The starting design was a 75-residue minibinder modelled against DNA-3-methyladenine glycosylase II, with a face of β-strands laid across several target helices and loops. All structures and binding changes described here were computed, and none was confirmed by measurement.

Target sequence: MSQQTVVNIPITDHDNFSFAECLVFLGRSEKECLHYVEGGVVQKMIVSNGQPVLVEISDDAASKALRVTVRSTGDRANDLNGSNRLKELKGPRGLKGLNDLSGANELSGSNDLNGSNRLKELKGPRGLQGLNDSNDSMSIDEVYIRRYISHWLHLDADLRSFYDFAAKDTVLASLAARYKGLRLIGIPDLFEALTWSITGQQITLGFAYTLRQRFIQAFGHHAVIDGKDHYVYPHPSVIAALEPASLISMQFSRSKADYIIRLAQSMTDGHLTAEQLENMDYQQAREHLISFRGIGNWSANYVLMKYHRHYQALPLEDAGLHNALKYQLQLSSKPSLADVKTYTQHWKEHAAYATFYLWRSLY

Starting binder sequence: MKLKEVQEFAKKKGFDIEGEGDMIKNDGDKQILIYYNKDEDIFEVFLSKDEDGKPESLGYEELNKEEIIKFLSKL

Co-folded model of the target and the binder:
Amino acid sequence: MSQQTVVNIPITDHDNFSFAECLVFLGRSEKECLHYVEGGVVQKMIVSNGQPVLVEISDDAASKALRVTVRSTGDRANDLNGSNRLKELKGPRGLKGLNDLSGANELSGSNDLNGSNRLKELKGPRGLQGLNDSNDSMSIDEVYIRRYISHWLHLDADLRSFYDFAAKDTVLASLAARYKGLRLIGIPDLFEALTWSITGQQITLGFAYTLRQRFIQAFGHHAVIDGKDHYVYPHPSVIAALEPASLISMQFSRSKADYIIRLAQSMTDGHLTAEQLENMDYQQAREHLISFRGIGNWSANYVLMKYHRHYQALPLEDAGLHNALKYQLQLSSKPSLADVKTYTQHWKEHAAYATFYLWRSLY
Amino acid sequence: MKLKEVQEFAKKKGFDIEGEGDMIKNDGDKQILIYYNKDEDIFEVFLSKDEDGKPESLGYEELNKEEIIKFLSKL
Repeated sequence: MSQQTVVNIPITDHDNFSFAECLVFLGRSEKECLHYVEGGVVQKMIVSNGQPVLVEISDDAASKALRVTVRSTGDRANDLNGSNRLKELKGPRGLKGLNDLSGANELSGSNDLNGSNRLKELKGPRGLQGLNDSNDSMSIDEVYIRRYISHWLHLDADLRSFYDFAAKDTVLASLAARYKGLRLIGIPDLFEALTWSITGQQITLGFAYTLRQRFIQAFGHHAVIDGKDHYVYPHPSVIAALEPASLISMQFSRSKADYIIRLAQSMTDGHLTAEQLENMDYQQAREHLISFRGIGNWSANYVLMKYHRHYQALPLEDAGLHNALKYQLQLSSKPSLADVKTYTQHWKEHAAYATFYLWRSLY
Repeated sequence: MKLKEVQEFAKKKGFDIEGEGDMIKNDGDKQILIYYNKDEDIFEVFLSKDEDGKPESLGYEELNKEEIIKFLSKL
């Protein structure tokens, strides 16, 4: 028997918020396994302080807020933090698990979901001081859950400046009008954002989602709640322990397998942390990310756009961006990278939102 | 330019070409996936078999441009 808590999360600049556009984005892939979109509701399992909870998000337009129900799943932290029992069950079979990922597999250590912990660890007036570690775990979960969902759906954004800018831009004006209320949907987990950016390199988006699904189902914490499979993104410590063959067998290229595992090791060892990035400006953060193998300008900007919320982030090399610009500008062929730079260099602090709206025009 | 030539030859051999490098051929429950690794200028060939919607790896090869043409020629 799970207990429920209802949390209402206010939406900044609510006149420029469309939950319908959130649902379109969140439901764009049939291979999505971290959340469900059904009947105007989003369901996602997240982990806070080693405790998995199921959140269910619906629109509360009358209150200019989202209504969030939170249920405990009954799992314990040791099952998520790499208990020796779970490691033993998933060691040898985990490597063969592409054929046997039935959802009964619980990857130990994978699901402390440090994205959750990192949001709690983020230095802000409320982050460090928000909760005592008393027996009030729902109170702790509520602060973290509010931050997670607000980051994920960009609920504290103010779009008025972007719309004022877009109305005067020949490319963006129609997109801003057509997709009014679209928020830049992020990824509140640094490891997830980084590894997704590597997975998607040089392949179709559809195949990238196939690889992502395999990765999550093989190494992510899994639970069945109300007859549905729920997963959380794999923890870096689980991935850091892999051999490249574990990913190559899932059709990750050898380079991507190496980059993902090395990145997981760097995060586990403390050489790459969200705290480092948050103490950097855009240029410093981009240069720091690029110093890691497998992370070029596109991947760095993707992460800065989706995780770090740097509004000036611009993944200039993005094929979707180039295709959208070709369509919006009615070009006879794909623009060169130099042309793309010319078309976009004036965006500045609007680059991330401009990019996201251009992406929206393709789905 | 050489990638485009490999892609055209793969099409003749029944591969579907998607995106910038994915060359996929399905034959019943078996699949050949060819990925062009631009960073290393090689072709990664994944041989797999579908078991109830889950792939089982049957092999993996890294081939240069000459070798991938020879591989495709034998299909």

At the centre, the binder's Leu33, Tyr35 and Phe46 covered a patch formed by target Ile203, Phe207, Ile248 and the loop from Gln251 to Ser253. Binder Gln31 and Ser48 hydrogen-bonded to target Gln251. To one side, the binder's Glu40, Glu44 and Glu62 gathered around target Arg254. Each candidate was compared with its parent, the best design up to that point.

## Candidate 1: F46P

Predicted binding after F46P was worse than the parent's. Binder Phe46, on strand 4, had rested against target Ile248, Gln251 and Phe252, and the variant could not be placed reliably. Proline removes both the aromatic ring and a backbone NH, so it may have harmed the packing and the strand together.

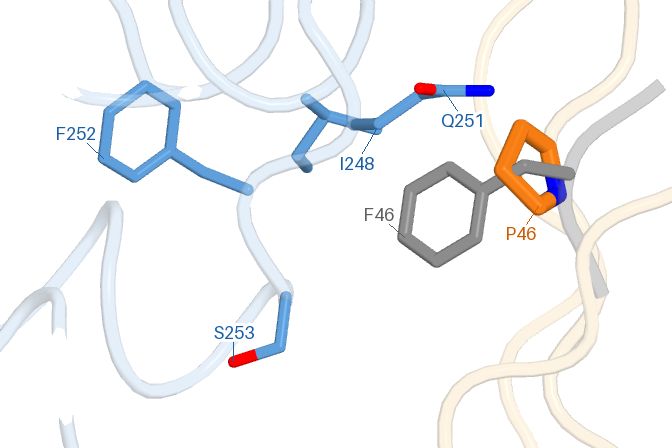
F46P overlaid on the parent's pose, with the old side chain gray, the new one orange, and target Ile248, Gln251, Phe252 and Ser253 blue. These views use one predicted model apiece and draw its polar contacts as dashes; the description keeps to bonds found in a majority of the models.

## Candidate 2: E62Q

With E62Q in place, modelled binding was weaker than the parent's. Binder Glu62, on strand 5, had formed a salt bridge with target Arg254. The variant's pose was uncertain, but glutamine is nearly the same size as glutamate, which points to the lost charge as the cause.

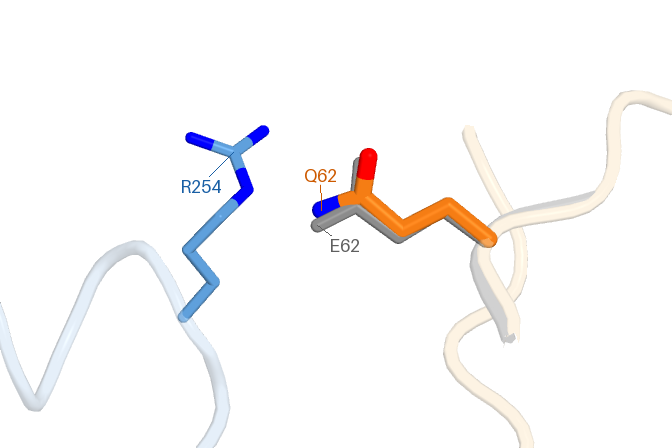
E62Q overlaid on the parent's pose, beside target Arg254.

## Candidate 3: E40N

E40N appeared to impair binding in the prediction. Glu40 had reached from a binder loop to make another salt bridge with target Arg254. No dependable pose emerged; the shorter, neutral asparagine probably gave up that attraction and offered little in exchange.

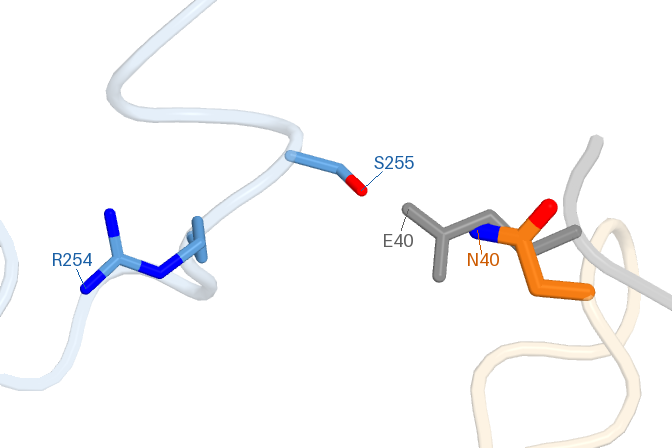
E40N near target Arg254 and Ser255.

## Candidate 4: L33I

L33I was computed to be a probable step down in binding. Binder Leu33, on strand 3, had lain against target Phe207 and Gln251, and the variant found no clear placement. Isoleucine is similarly hydrophobic but branches closer to the backbone, suggesting that shape mattered here.

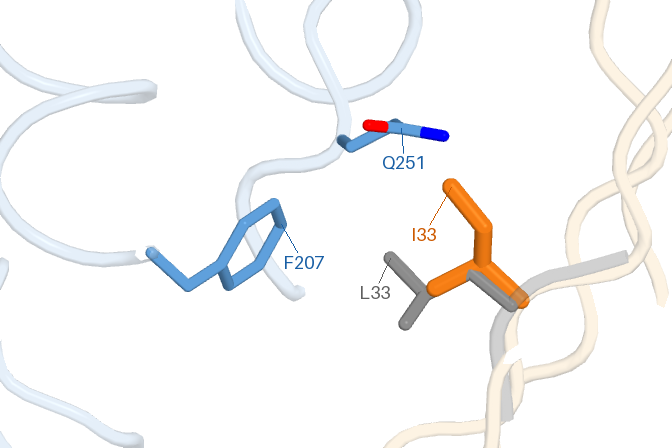
L33I overlaid on the parent's pose, with target Phe207 and Gln251.

## Candidate 5: D22Y/E40W

The predicted verdict on D22Y/E40W was a greatly improved binder. On binder strand 2, Asp22 had touched only target Ile203, whereas Tyr22 also reached Thr204 and Phe207 and hydrogen-bonded to Thr204. Binder Trp40 exchanged the salt bridge for packing against target Arg254 and Ser255. Elsewhere, new hydrogen bonds joined binder Tyr35 to target Gln202 and binder Asp39 to target Tyr259.

A tyrosine plausibly suited the largely nonpolar patch better than a carboxylate, and tryptophan offers a broad face for an arginine to lie against. Neither mutation was tested alone, so the credit could not be divided. Both were carried forward in the new parent.

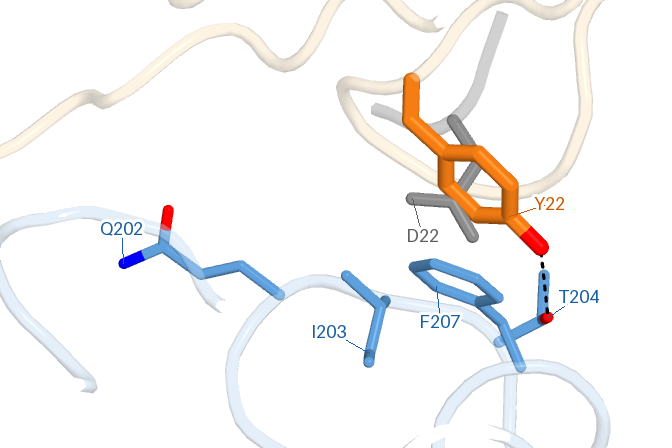
D22Y among target Gln202, Ile203, Thr204 and Phe207.

## Candidate 6: Y35W/E62D

After Y35W/E62D, computed binding was far worse than the parent's. Binder Tyr35, on strand 3, had contacted target Gln202, Ile203 and Ser253, while binder Glu62 paired with target Arg254. Tryptophan may have been too bulky, or aspartate too short for the salt bridge. With paired mutations and no trustworthy pose, the cause stayed open.

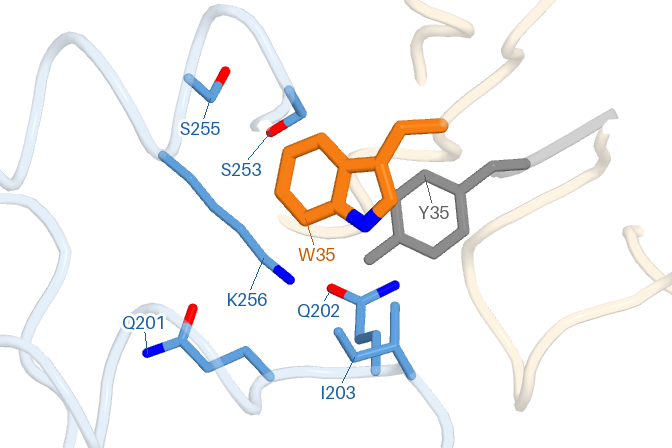
Y35W with nearby target residues including Gln202, Ile203 and Ser253.

## Candidate 7: L33K

With L33K in place, binding was predicted to be far weaker than the parent's. The complex was poorly defined, but lysine would bring a charge to where the binder's leucine had covered target Phe207. Together with L33I, this suggested a need for both nonpolar character and leucine's shape.

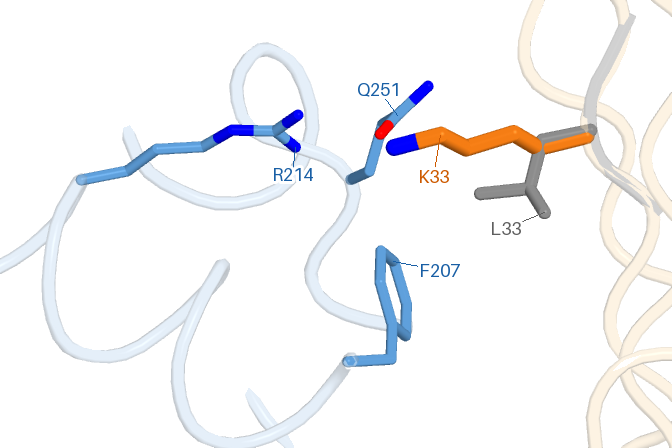
L33K overlaid on the parent's pose, with target Phe207, Arg214 and Gln251.

## Candidate 8: Y35G/F46A

Y35G/F46A appeared to impair modelled binding severely. It stripped the binder of rings that had spanned the target from Ile203 to Ile248, and no reliable pose remained. Lost packing was the likely cause, and glycine may also have loosened strand 3, though each mutation's share was unknown.

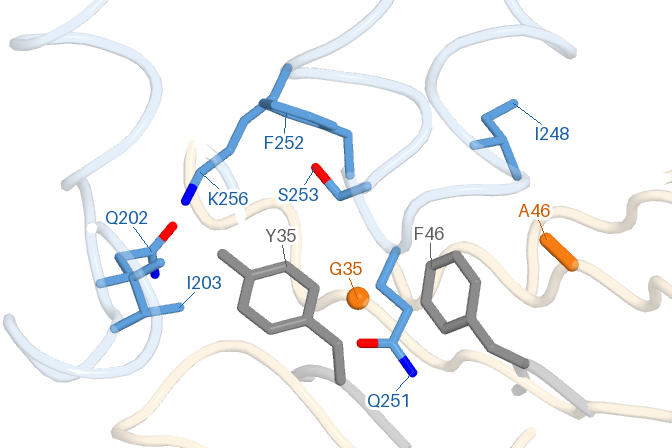
Y35G/F46A facing target Gln202, Ile203, Ile248, Gln251, Phe252 and Ser253.

## Candidate 9: Y35H

The Y35H variant was predicted to be a much poorer binder. Binder His35 still met target Ser253 but lost tyrosine's packing against Gln202 and Ile203 and its hydrogen bond to Gln202. The bond from binder Tyr22 to target Thr204 also disappeared. The smaller ring apparently could not bridge the two target loops.

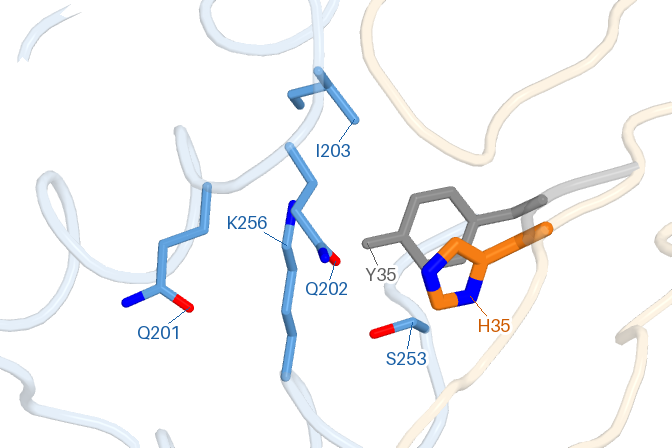
Y35H beside target Gln202, Ile203 and Ser253.

## Candidate 10: Y35S

Expected binding after Y35S fell far below the parent's. The variant could not be positioned with confidence. Serine keeps a hydroxyl but lacks the ring that had carried it toward target Gln202, so the binder seemed to need tyrosine's reach and packing surface.

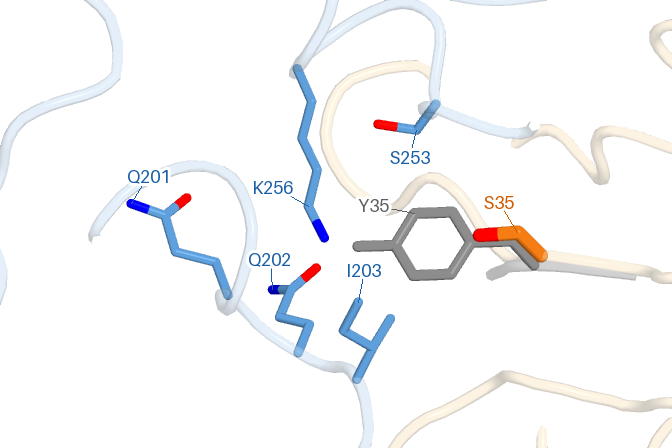
Y35S beside target Gln202, Ile203 and Ser253.

## Candidate 11: D50I

With D50I in place, predicted binding was far stronger than the parent's. Binder Asp50, on strand 4, had made no consistent target contact, and Ile50 only grazed target Arg214 and Gln251. The pose shifted, however. Binder Tyr35 gave up its hydrogen bond to target Gln202 and its contact with Ile203, settling against Phe207 and Gln251 and bonding to the Gln251 backbone. Binder Lys38 lost contact with target Gln202.

The isoleucine's own contacts were too slight to explain the gain. Its preference for β-strands, or the reseating of the binder, may have contributed. D50I was kept in the parent.

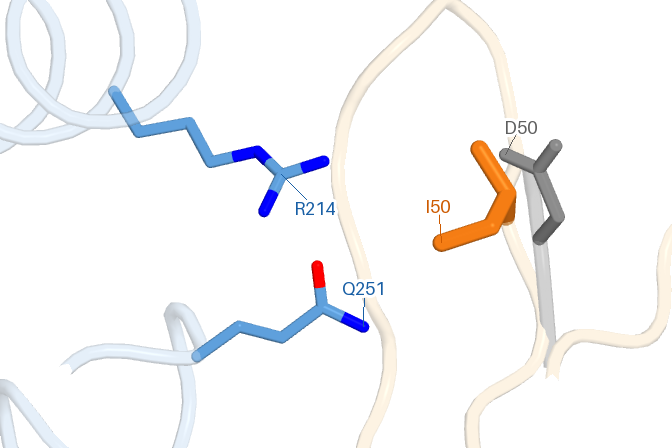
D50I near target Arg214 and Gln251.

## Candidate 12: F46S/Y60F

F46S/Y60F appeared to weaken computed binding sharply. Binder Phe46 and Tyr60 had both leaned on target Ile248. In the variant's different pose, Ser46 scarcely reached that residue and lost target Gln251, while Phe60, on strand 5, met target Pro92 and Arg254 instead. Losing the central ring would fit the earlier results at position 46, but a cost from Y60F could not be excluded.

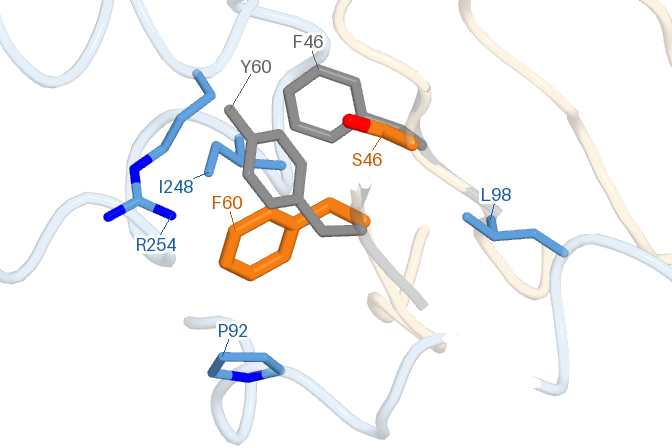
F46S/Y60F with the parent overlaid on the new pose, showing target Pro92, Leu98, Ile248 and Arg254.

## Candidate 13: Y22W

For Y22W, the predicted verdict was an impaired binder. Binder Trp22 retained the packing against target Ile203, Thr204 and Phe207 but lost the hydrogen bond to Thr204. Losing that bond with nothing to replace it probably accounted for the decline.

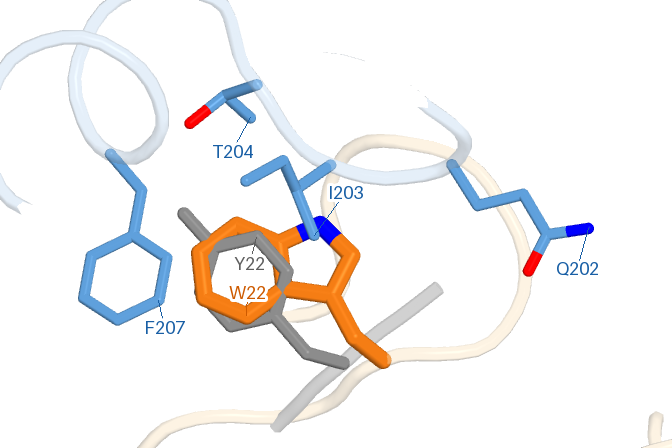
Y22W among target Gln202, Ile203, Thr204 and Phe207.

## Candidate 14: Y22L/N37D

Modelled binding after Y22L/N37D was on par with the parent's. Binder Leu22 held target Ile203 and Phe207 but let go of Thr204, and binder Tyr35 lost its contact with target Phe207. On strand 3, binder Asp37 hydrogen-bonded to target Ser255, which the parent's asparagine had only brushed. Binder Glu18 gained hydrogen bonds to target Thr204, and binder Glu20 gained a backbone bond to target Gln202. These gains may have offset the losses, so Y22L could not be called neutral on its own. Neither mutation was kept.

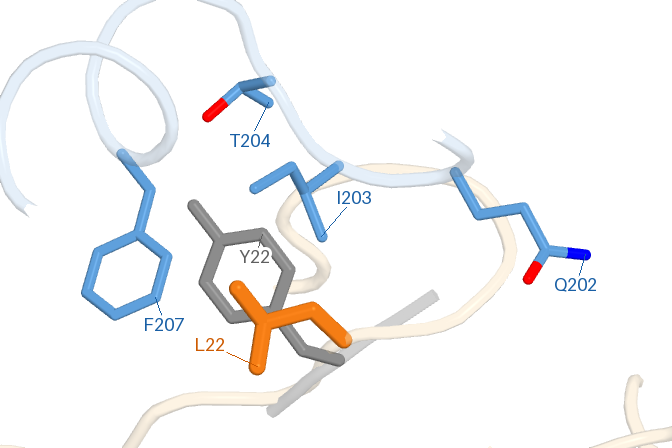
Y22L among target Gln202, Ile203, Thr204 and Phe207.

## Candidate 15: D16K

With D16K in place, binding was predicted to be stronger than the parent's. Neither residue at this site on binder strand 1 made a lasting target contact. Elsewhere, binder Glu20 gained packing and a backbone-to-backbone hydrogen bond with target Gln202, while binder Tyr35 lost its packing against target Gln251. Direct contacts did not explain the result, though a changed charge balance on the acidic binder may have played a part. The mutation was kept.

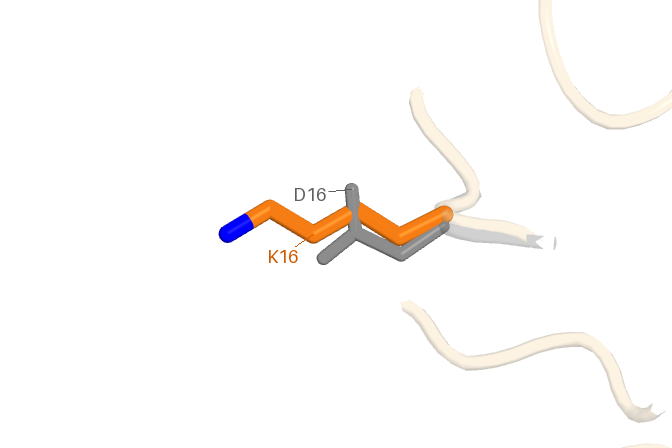
D16K with the parent overlaid on the new pose and no target residue close enough to draw.

## The resulting design

The best design was candidate 15, carrying D16K/D22Y/E40W/D50I. It was predicted to bind far better than the start, and its interface was modelled with confidence.

Final binder sequence: MKLKEVQEFAKKKGFKIEGEGYMIKNDGDKQILIYYNKDWDIFEVFLSKIEDGKPESLGYEELNKEEIIKFLSKL

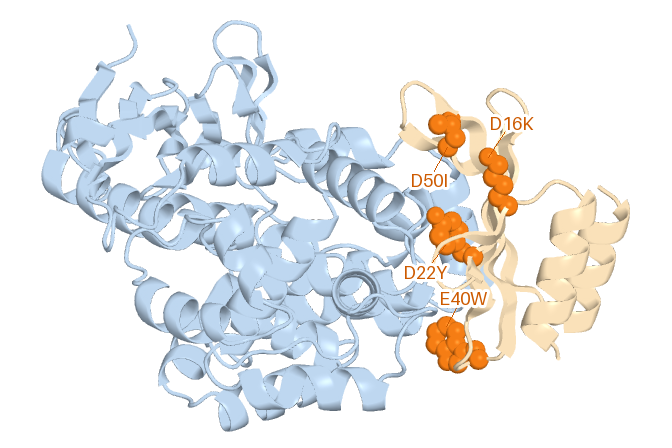
The final complex, with the target pale blue, the binder pale orange and side chains that differ from the start as orange spheres.

The predictions favored a binder core of Leu33, Tyr35 and Phe46 over target Phe207, Ile248 and the Gln251 to Ser253 loop. At binder position 22 they favored tyrosine, which combined nonpolar packing with a hydrogen bond to target Thr204. Around target Arg254, they favored a negative charge at binder position 62, with Trp40 alongside, although that tryptophan was only assessed together with Tyr22. Away from the core, isoleucine at binder position 50 and lysine at 16 each outperformed aspartate. Binder Gln31, Glu44 and Ser48 supplied further hydrogen bonds but were never varied.

The predictions argued against adding charge or β-branching at binder position 33, replacing the rings at 35 or 46, enlarging 22 to tryptophan, and trading a salt bridge to target Arg254 for a neutral amide.